Side-chain substitutions in a minibinder against a GCN5 family N-acetyltransferase

The surface covered by the binder on this GCN5 family N-acetyltransferase from Lactobacillaceae comprised a hydrophobic patch, an acidic helix end and several largely polar loops. The binder was a helical protein of 71 residues. All structures were predicted, and every statement about binding rests on a computed assessment of their interfaces rather than on measurement.

Target sequence: MEMDFKCKAFDQLSSKELFAIYQERVAVFVVEQECAYQEVDPDDLKAYHLFSRDNQGEIVAYARLIPTDDETARLGRVLVNKKYRQQGHATELVTEAIKQTKFLFPKSATLAIQAQYYLRAFYASFGAQIVSEPYLEDNIKHVDMTLKLK

Starting binder sequence: MDEYERFYEELVEKFGFDEDEKEMFKKVLELAREGLDRKALYMLYQYAAFMDSPRSAEISAEVEEFIKRRR

Here is the predicted structure of the unmutated complex.
Amino acid sequence: MEMDFKCKAFDQLSSKELFAIYQERVAVFVVEQECAYQEVDPDDLKAYHLFSRDNQGEIVAYARLIPTDDETARLGRVLVNKKYRQQGHATELVTEAIKQTKFLFPKSATLAIQAQYYLRAFYASFGAQIVSEPYLEDNIKHVDMTLKLK
Amino acid sequence: MDEYERFYEELVEKFGFDEDEKEMFKKVLELAREGLDRKALYMLYQYAAFMDSPRSAEISAEVEEFIKRRR
Repeated sequence: MEMDFKCKAFDQLSSKELFAIYQERVAVFVVEQECAYQEVDPDDLKAYHLFSRDNQGEIVAYARLIPTDDETARLGRVLVNKKYRQQGHATELVTEAIKQTKFLFPKSATLAIQAQYYLRAFYASFGAQIVSEPYLEDNIKHVDMTLKLK
Repeated sequence: MDEYERFYEELVEKFGFDEDEKEMFKKVLELAREGLDRKALYMLYQYAAFMDSPRSAEISAEVEEFIKRRR
């Protein structure tokens, strides 16, 4: 399936788009992760929301792009719906996220990524570089990465 | 060797792992051995979503079945 991505500021989302986004984010980051926390946070209000949906309106893939300062944007909440995994959608999502970051935040020099350590090669294939030592978060090893946009 | 270690060795023999996969799947199975199945499955789903290939899908399915069979 070729993905039809939308990338919208928070105030541009329809209520149904927002519902679908939050439903899938909670399913992945709260329920699957077994972590009770405030997954819907204030960063959503300043973020651009990058997503695609299937014919039933369910999220296929999603990420958010947060302008953190004049020179840095952050890629976060990267997910692919379990039903649609193994179809190249993670690669398509990150490719589109980089493209949209360059378009939306032309002053940004870097895209920051907090990566699960064992997946660092995936992000490195887009040119991201490690910028921290490995560290544990919720007993899972992570590393900070940045991708040059310019 | 216990059933988790035996299963890990079977995975390595069947699929061949790079160094990152070796470390990751040892951790996944150790979490499952310790009864932290949801964390193990979360790591596995992240692998499946990001590696995104027929090979990673097959590995993920076998590991998921092994973990869930123990419940």

Each mutant was compared with the template, the best design up to that point, and its substitutions were carried forward only where stated. All substitutions were in the binder.

1. Tyr45Thr ranked level with the template. In helix 3, the tyrosine had rested against target Glu32 and hydrogen-bonded to Lys82. Threonine bonded to target Arg85 instead, apparently an even exchange.

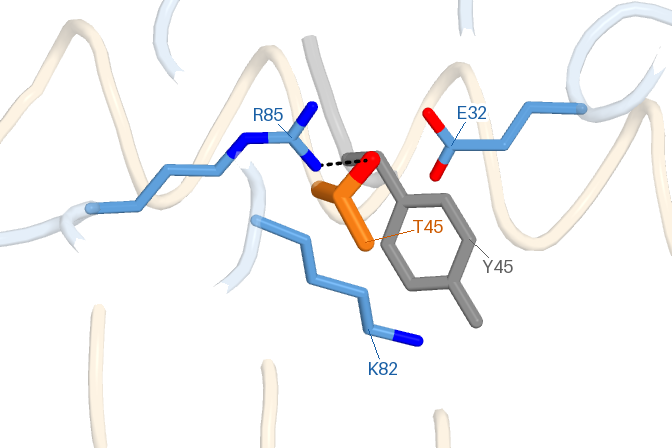
Tyr45Thr, with the old side chain in gray, the new one in orange and target Glu32, Lys82 and Arg85 in blue. Throughout, dashed lines are the polar contacts of just the one model drawn; the text counts only contacts that most of the models share.

2. Tyr42Lys was expected to give a weaker binder. The helix 3 tyrosine had lain against target Glu32, Gln33 and Ile140, and the mutant could not be placed reliably. A positive charge may be costly in this partly nonpolar site, despite the nearby glutamate.

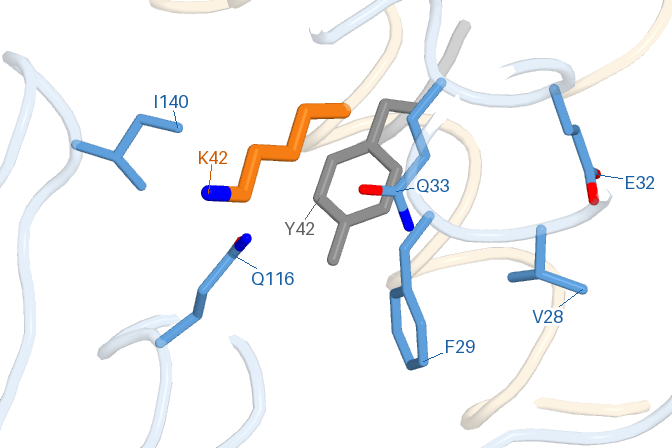
Tyr42Lys among target residues including Glu32, Gln33 and Ile140.

3. Leu41Phe left the ranking essentially unchanged. The ring reached from helix 3 to target Glu34, whereas leucine had made no consistent contact. Binder Lys27 lost its hydrogen bond to target Asn139, possibly offsetting the gain.

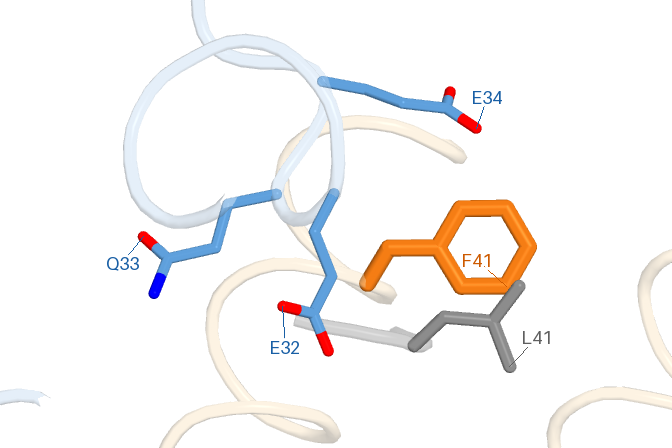
Leu41Phe beside target Glu32, Gln33 and Glu34.

4. Glu23Lys/Arg38Gln/Lys39Tyr ranked lower. Binder Glu23 and Arg38 had formed salt bridges with target Lys141 and Glu34, respectively, while binder Lys39 had only grazed the surface. Removing both charge pairs was a plausible cause, but the mutant complex was too uncertain to show this.

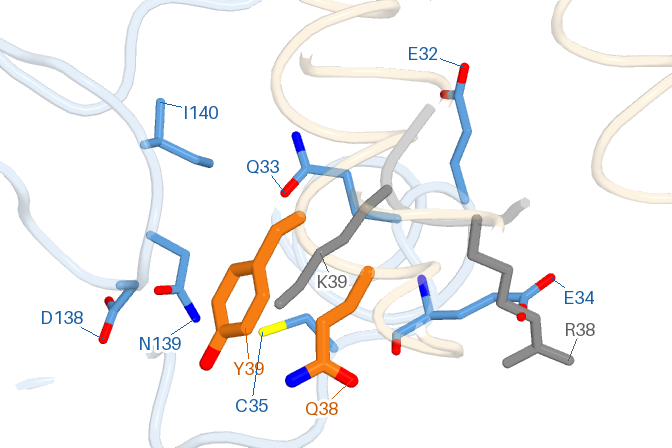
Lys39Tyr and Arg38Gln near target Glu34, Asp138 and Asn139.

5. With Tyr45Ser, predicted binding was about the same. Serine stayed against target Glu32 but gave up the hydrogen bond to Lys82, again suggesting that neither that bond nor the ring was essential.

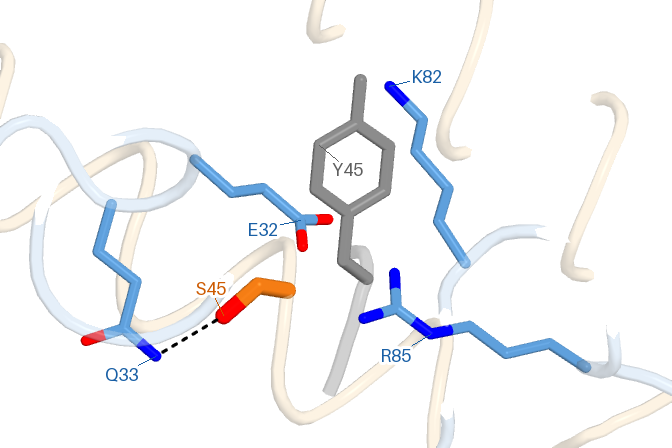
Tyr45Ser with target Glu32, Gln33, Lys82 and Arg85.

6. Tyr45Phe/Ala49Gly/Ala57Lys was expected to be a weaker binder. The tyrosine had bonded to target Lys82, and the alanines had touched Arg85 and Gln86. No dependable complex emerged. Glycine might have loosened helix 3, or lysine might have been repelled by the basic loop, but the effects could not be separated.

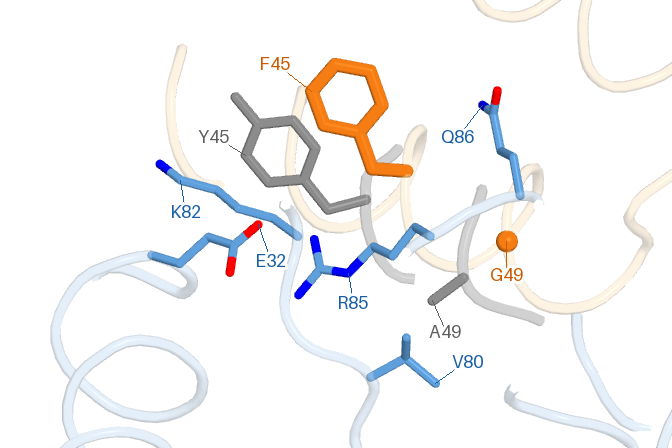
Tyr45Phe and Ala49Gly near target Glu32, Lys82 and Arg85.

7. Glu23His/Lys39Tyr/Asp52Thr ranked alongside the template. Histidine lost the salt bridge to target Lys141, and threonine lost the loop aspartate's hydrogen bonds to the target backbone from Gln86 to Ala90. New contacts may have compensated: the tyrosine met target Asp138 and Ile140, and binder Gln46 and Ala48 bonded to target Gln116 and Gln86.

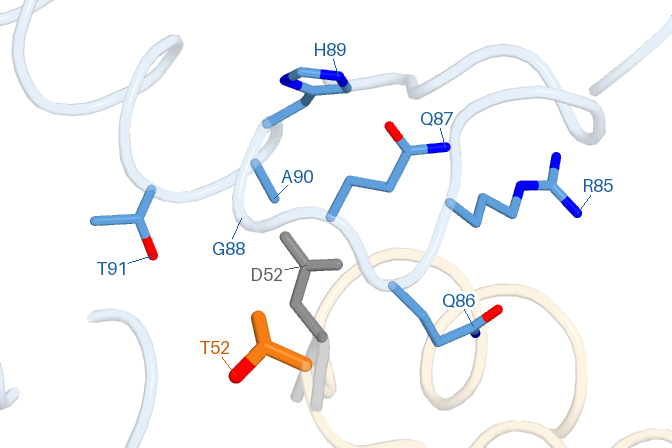
Asp52Thr beside the target segment from Arg85 to Thr91.

8. Asp20Glu lowered the ranking. The helix 2 aspartate had formed a salt bridge with target Arg120, and the mutant's placement was uncertain. Because the charge was conserved, side-chain length probably mattered, either to that pairing or to the binder's own helix.

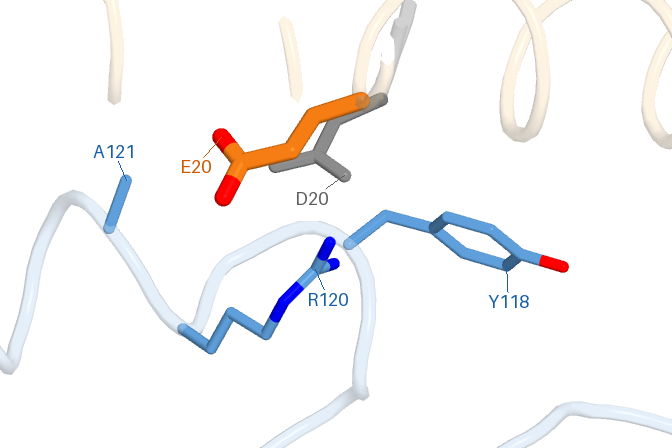
Asp20Glu with target Tyr118, Arg120 and Ala121.

9. Asp52Glu made little difference to predicted binding. The longer acid kept hydrogen bonds to the backbone of target Gln86, Gln87 and Gly88, but not His89 or Ala90. A new backbone hydrogen bond between binder Ala48 and target Gln86 may have balanced the loss.

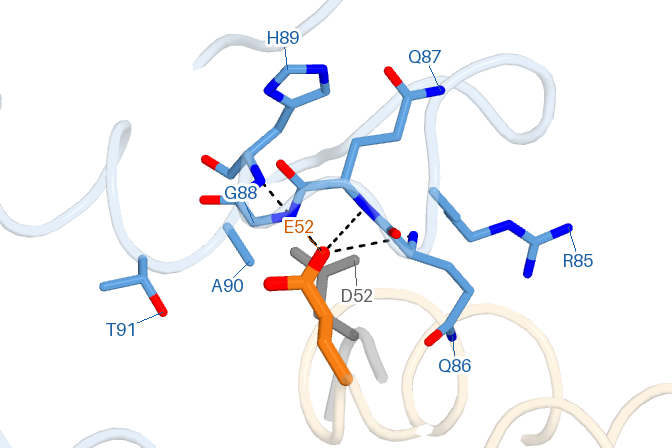
Asp52Glu alongside target residues Arg85 to Thr91.

10. Met24Leu/Arg38Ser/Phe50Met ranked below the template. The original residues had engaged, respectively, target Tyr118, Glu34 and the hydrophobic patch of Val78, Leu119, Phe122 and Tyr123. With three sites altered and no trustworthy model of the complex, the decline could not be assigned to one substitution.

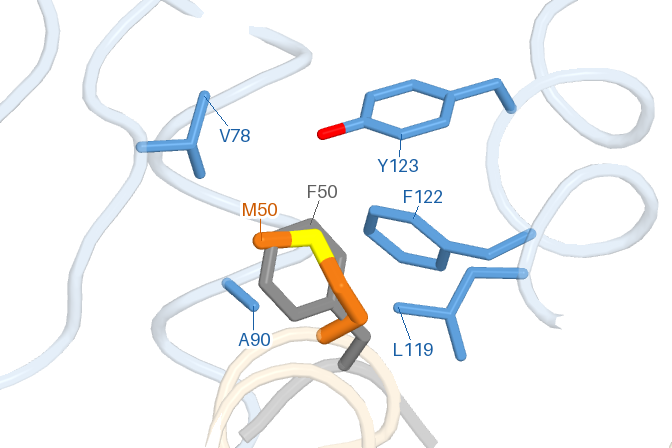
Phe50Met amid target Val78, Ala90, Leu119, Phe122 and Tyr123.

11. Tyr42Ser was expected to bind about as well as the template. Serine lost contact with target Ile140 but hydrogen-bonded to the backbone of Glu32. This tolerance suggested that the earlier lysine had suffered from its own charge or shape more than from the missing ring.

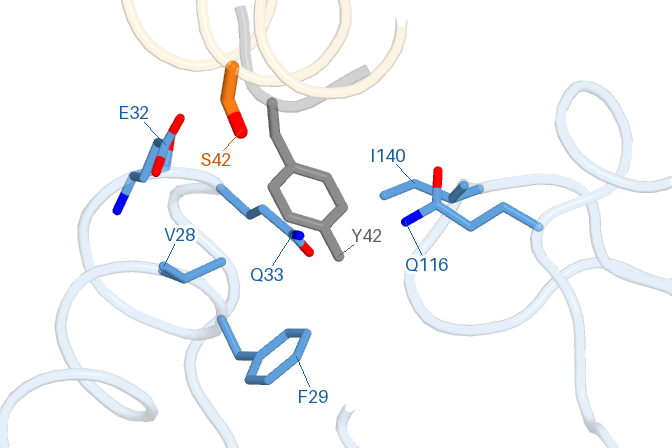
Tyr42Ser near target Glu32, Gln33 and Ile140.

12. For Asp20Tyr/Lys27His/Asp52Tyr, weaker binding was predicted. The replaced residues had made polar contacts with target Arg120, Asn139 and the backbone around Gly88, and no clear binding arrangement was found without them. Bulky rings may be poor replacements for the short acids, although none of these substitutions was tested alone.

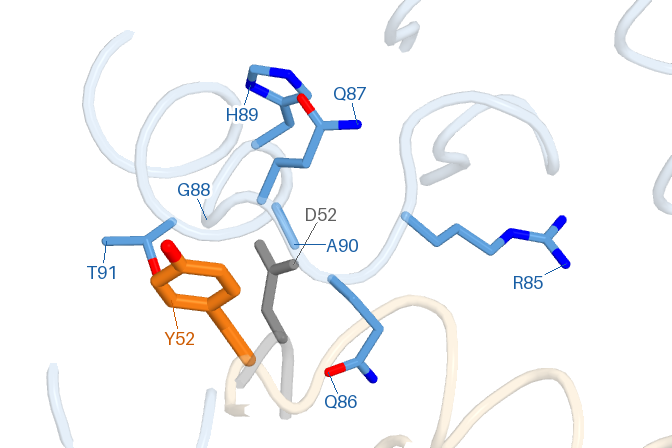
Asp52Tyr with the target stretch from Arg85 to Thr91.

13. Leu31Phe/Leu41Phe/Tyr45Thr ranked far higher and became the template. In helix 2, Phe31 lay against target Asn139 and Ile140, where leucine had only brushed Asn139. Binder Phe41 covered target Gln33 and Glu34, and binder Thr45 hydrogen-bonded to Gln33. Binder Arg38 also gained a salt bridge with target Asp138. Since Leu41Phe and Tyr45Thr had each been neutral alone, the gain presumably came from Phe31 or from the combination.

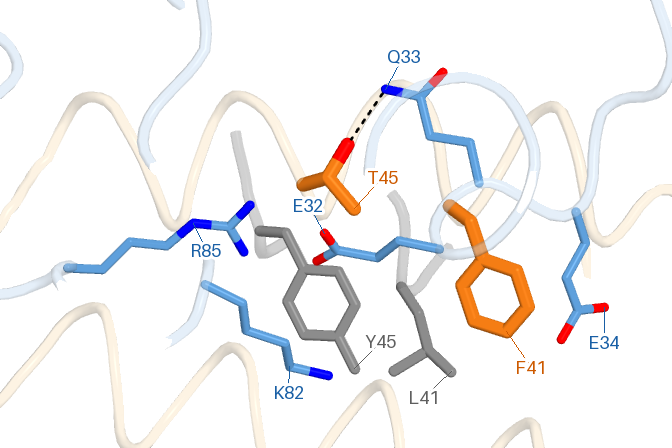
Tyr45Thr and Leu41Phe near target Glu32, Gln33 and Glu34.

14. Glu64Lys ranked lower than the new template. The charge reversal in helix 4 traded a salt bridge with target Lys82 for one with Glu32, while binder Tyr42 lost its contacts with target Gln116. The new pair may have come at the expense of the fit elsewhere.

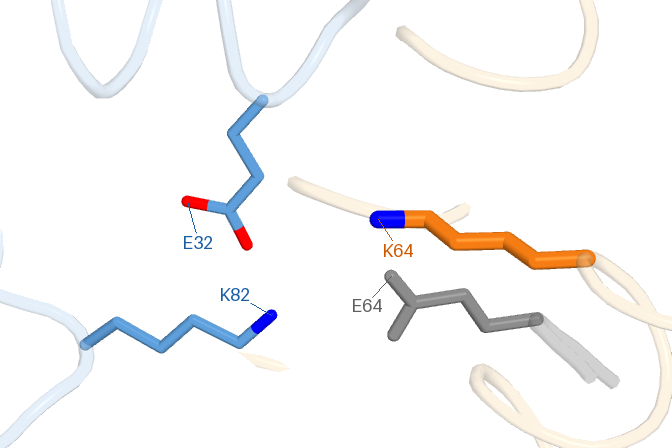
Glu64Lys with target Glu32 and Lys82.

15. Lys39Ile was expected to be a far weaker binder. In this template, the helix 3 lysine held target Asp138 through a salt bridge and a hydrogen bond to its backbone. Isoleucine, which can provide neither, touched target Asn139 and Ile140, and binder Arg38 also lost its bridge to Asp138. Tyrosine may have been tolerated here in mutant 7 because the lysine was then only marginally engaged.

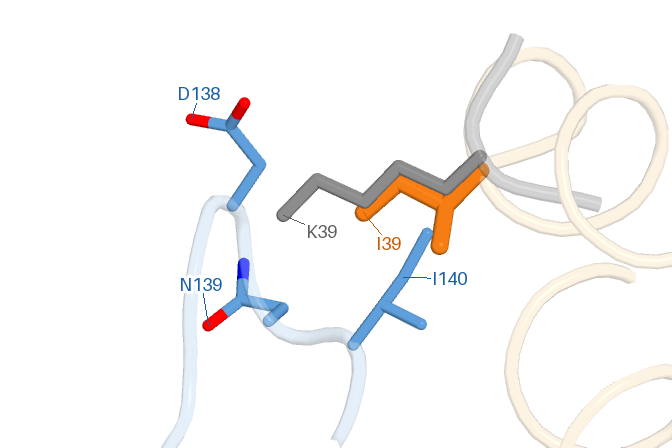
Lys39Ile beside target Asp138, Asn139 and Ile140.

16. Tyr42Phe scarcely moved the ranking. Phenylalanine remained against target Gln33 and Ile140 but lost the hydrogen bonds with Gln116 and His142, so these appeared dispensable.

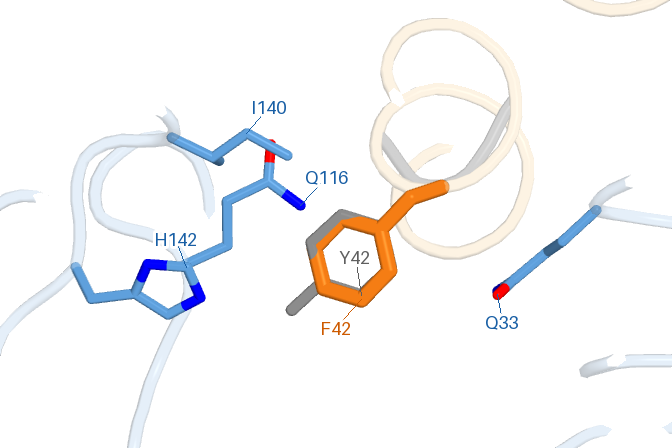
Tyr42Phe with target Gln33, Gln116, Ile140 and His142.

17. Phe50Leu was expected to give a stronger binder and was carried forward. From helix 3, leucine kept contact with target Leu119, Phe122 and Tyr123 but no longer reached Val78, while binder Asp20 gained contact with target Tyr118. The smaller side chain may have settled more easily into the patch, although the contacts alone did not explain the gain.

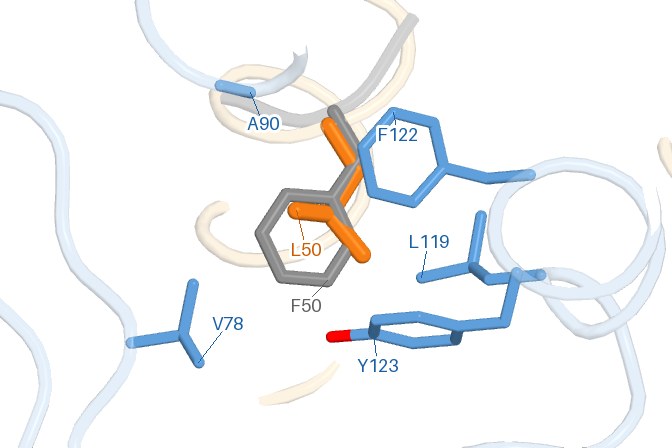
Phe50Leu among target Val78, Ala90, Leu119, Phe122 and Tyr123.

18. Phe17Leu/Met24Gly/Ala49Ile ranked higher, and all three substitutions entered the template. Binder position 17 had no consistent target contact before or after, and glycine gave up most of methionine's contact with target Tyr118. Isoleucine nestled against target Val78, Leu79, Val80 and Arg85, where alanine had made only glancing contact. Binder Tyr47 and Met51 also reached target Tyr118 and Phe122. Added hydrophobic burial was a plausible cause, but Ala49Ile was not tested separately.

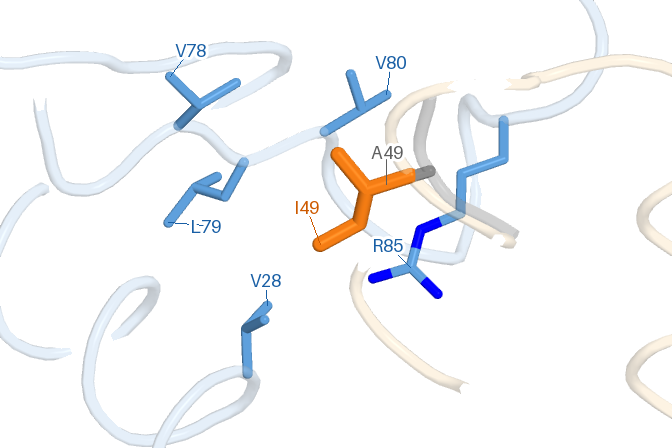
Ala49Ile with target Val28, Val78, Leu79, Val80 and Arg85.

19. Lys27Gln ranked on a par with the template. The helix 2 lysine by now only skimmed target Asn139, and glutamine made no persistent contact, so there was apparently little to lose.

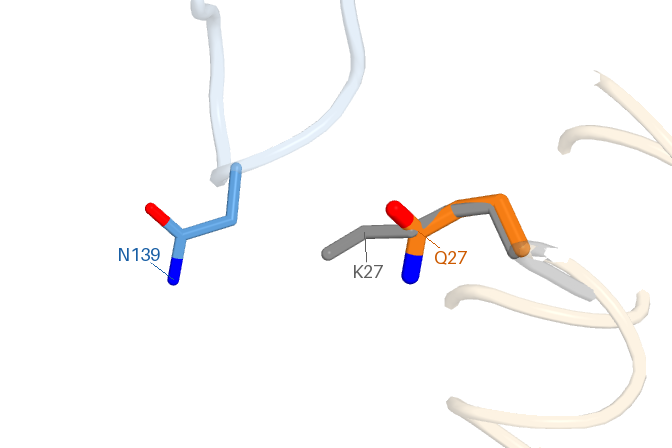
Lys27Gln and target Asn139.

The best design was mutant 18, which carried Phe17Leu/Met24Gly/Leu31Phe/Leu41Phe/Tyr45Thr/Ala49Ile/Phe50Leu. It ranked far higher than the starting design, and its interface was predicted with confidence.

Final binder sequence: MDEYERFYEELVEKFGLDEDEKEGFKKVLEFAREGLDRKAFYMLTQYAILMDSPRSAEISAEVEEFIKRRR

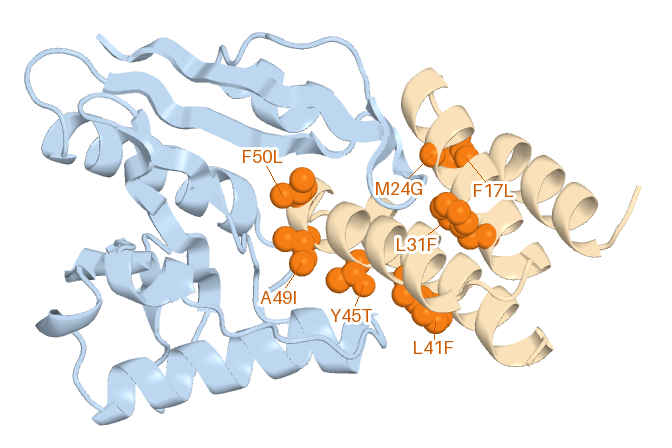
The final complex, with the target in pale blue, the binder in pale orange and the side chains that differ from the start as orange spheres.

Overall, the predictions favored an interface carried by binder helix 3, with branched hydrophobic residues at positions 49 and 50 facing target Val78 to Val80, Leu119, Phe122 and Tyr123. They also favored, as a set, phenylalanines at binder positions 31 and 41 and threonine at 45, covering target Asn139, Ile140 and Glu32 to Glu34. Around these, complementary charges were preferred: binder Lys39 and Arg38 opposite target Asp138, and a short acid at binder position 20 opposite target Arg120. Binder position 52 suited either acid against the target backbone near Gly88, and position 42 accepted an aromatic residue or serine. The predictions most strongly disfavored replacing Lys39 with isoleucine, and also argued against lysine at binder positions 42 or 64 and against lengthening Asp20.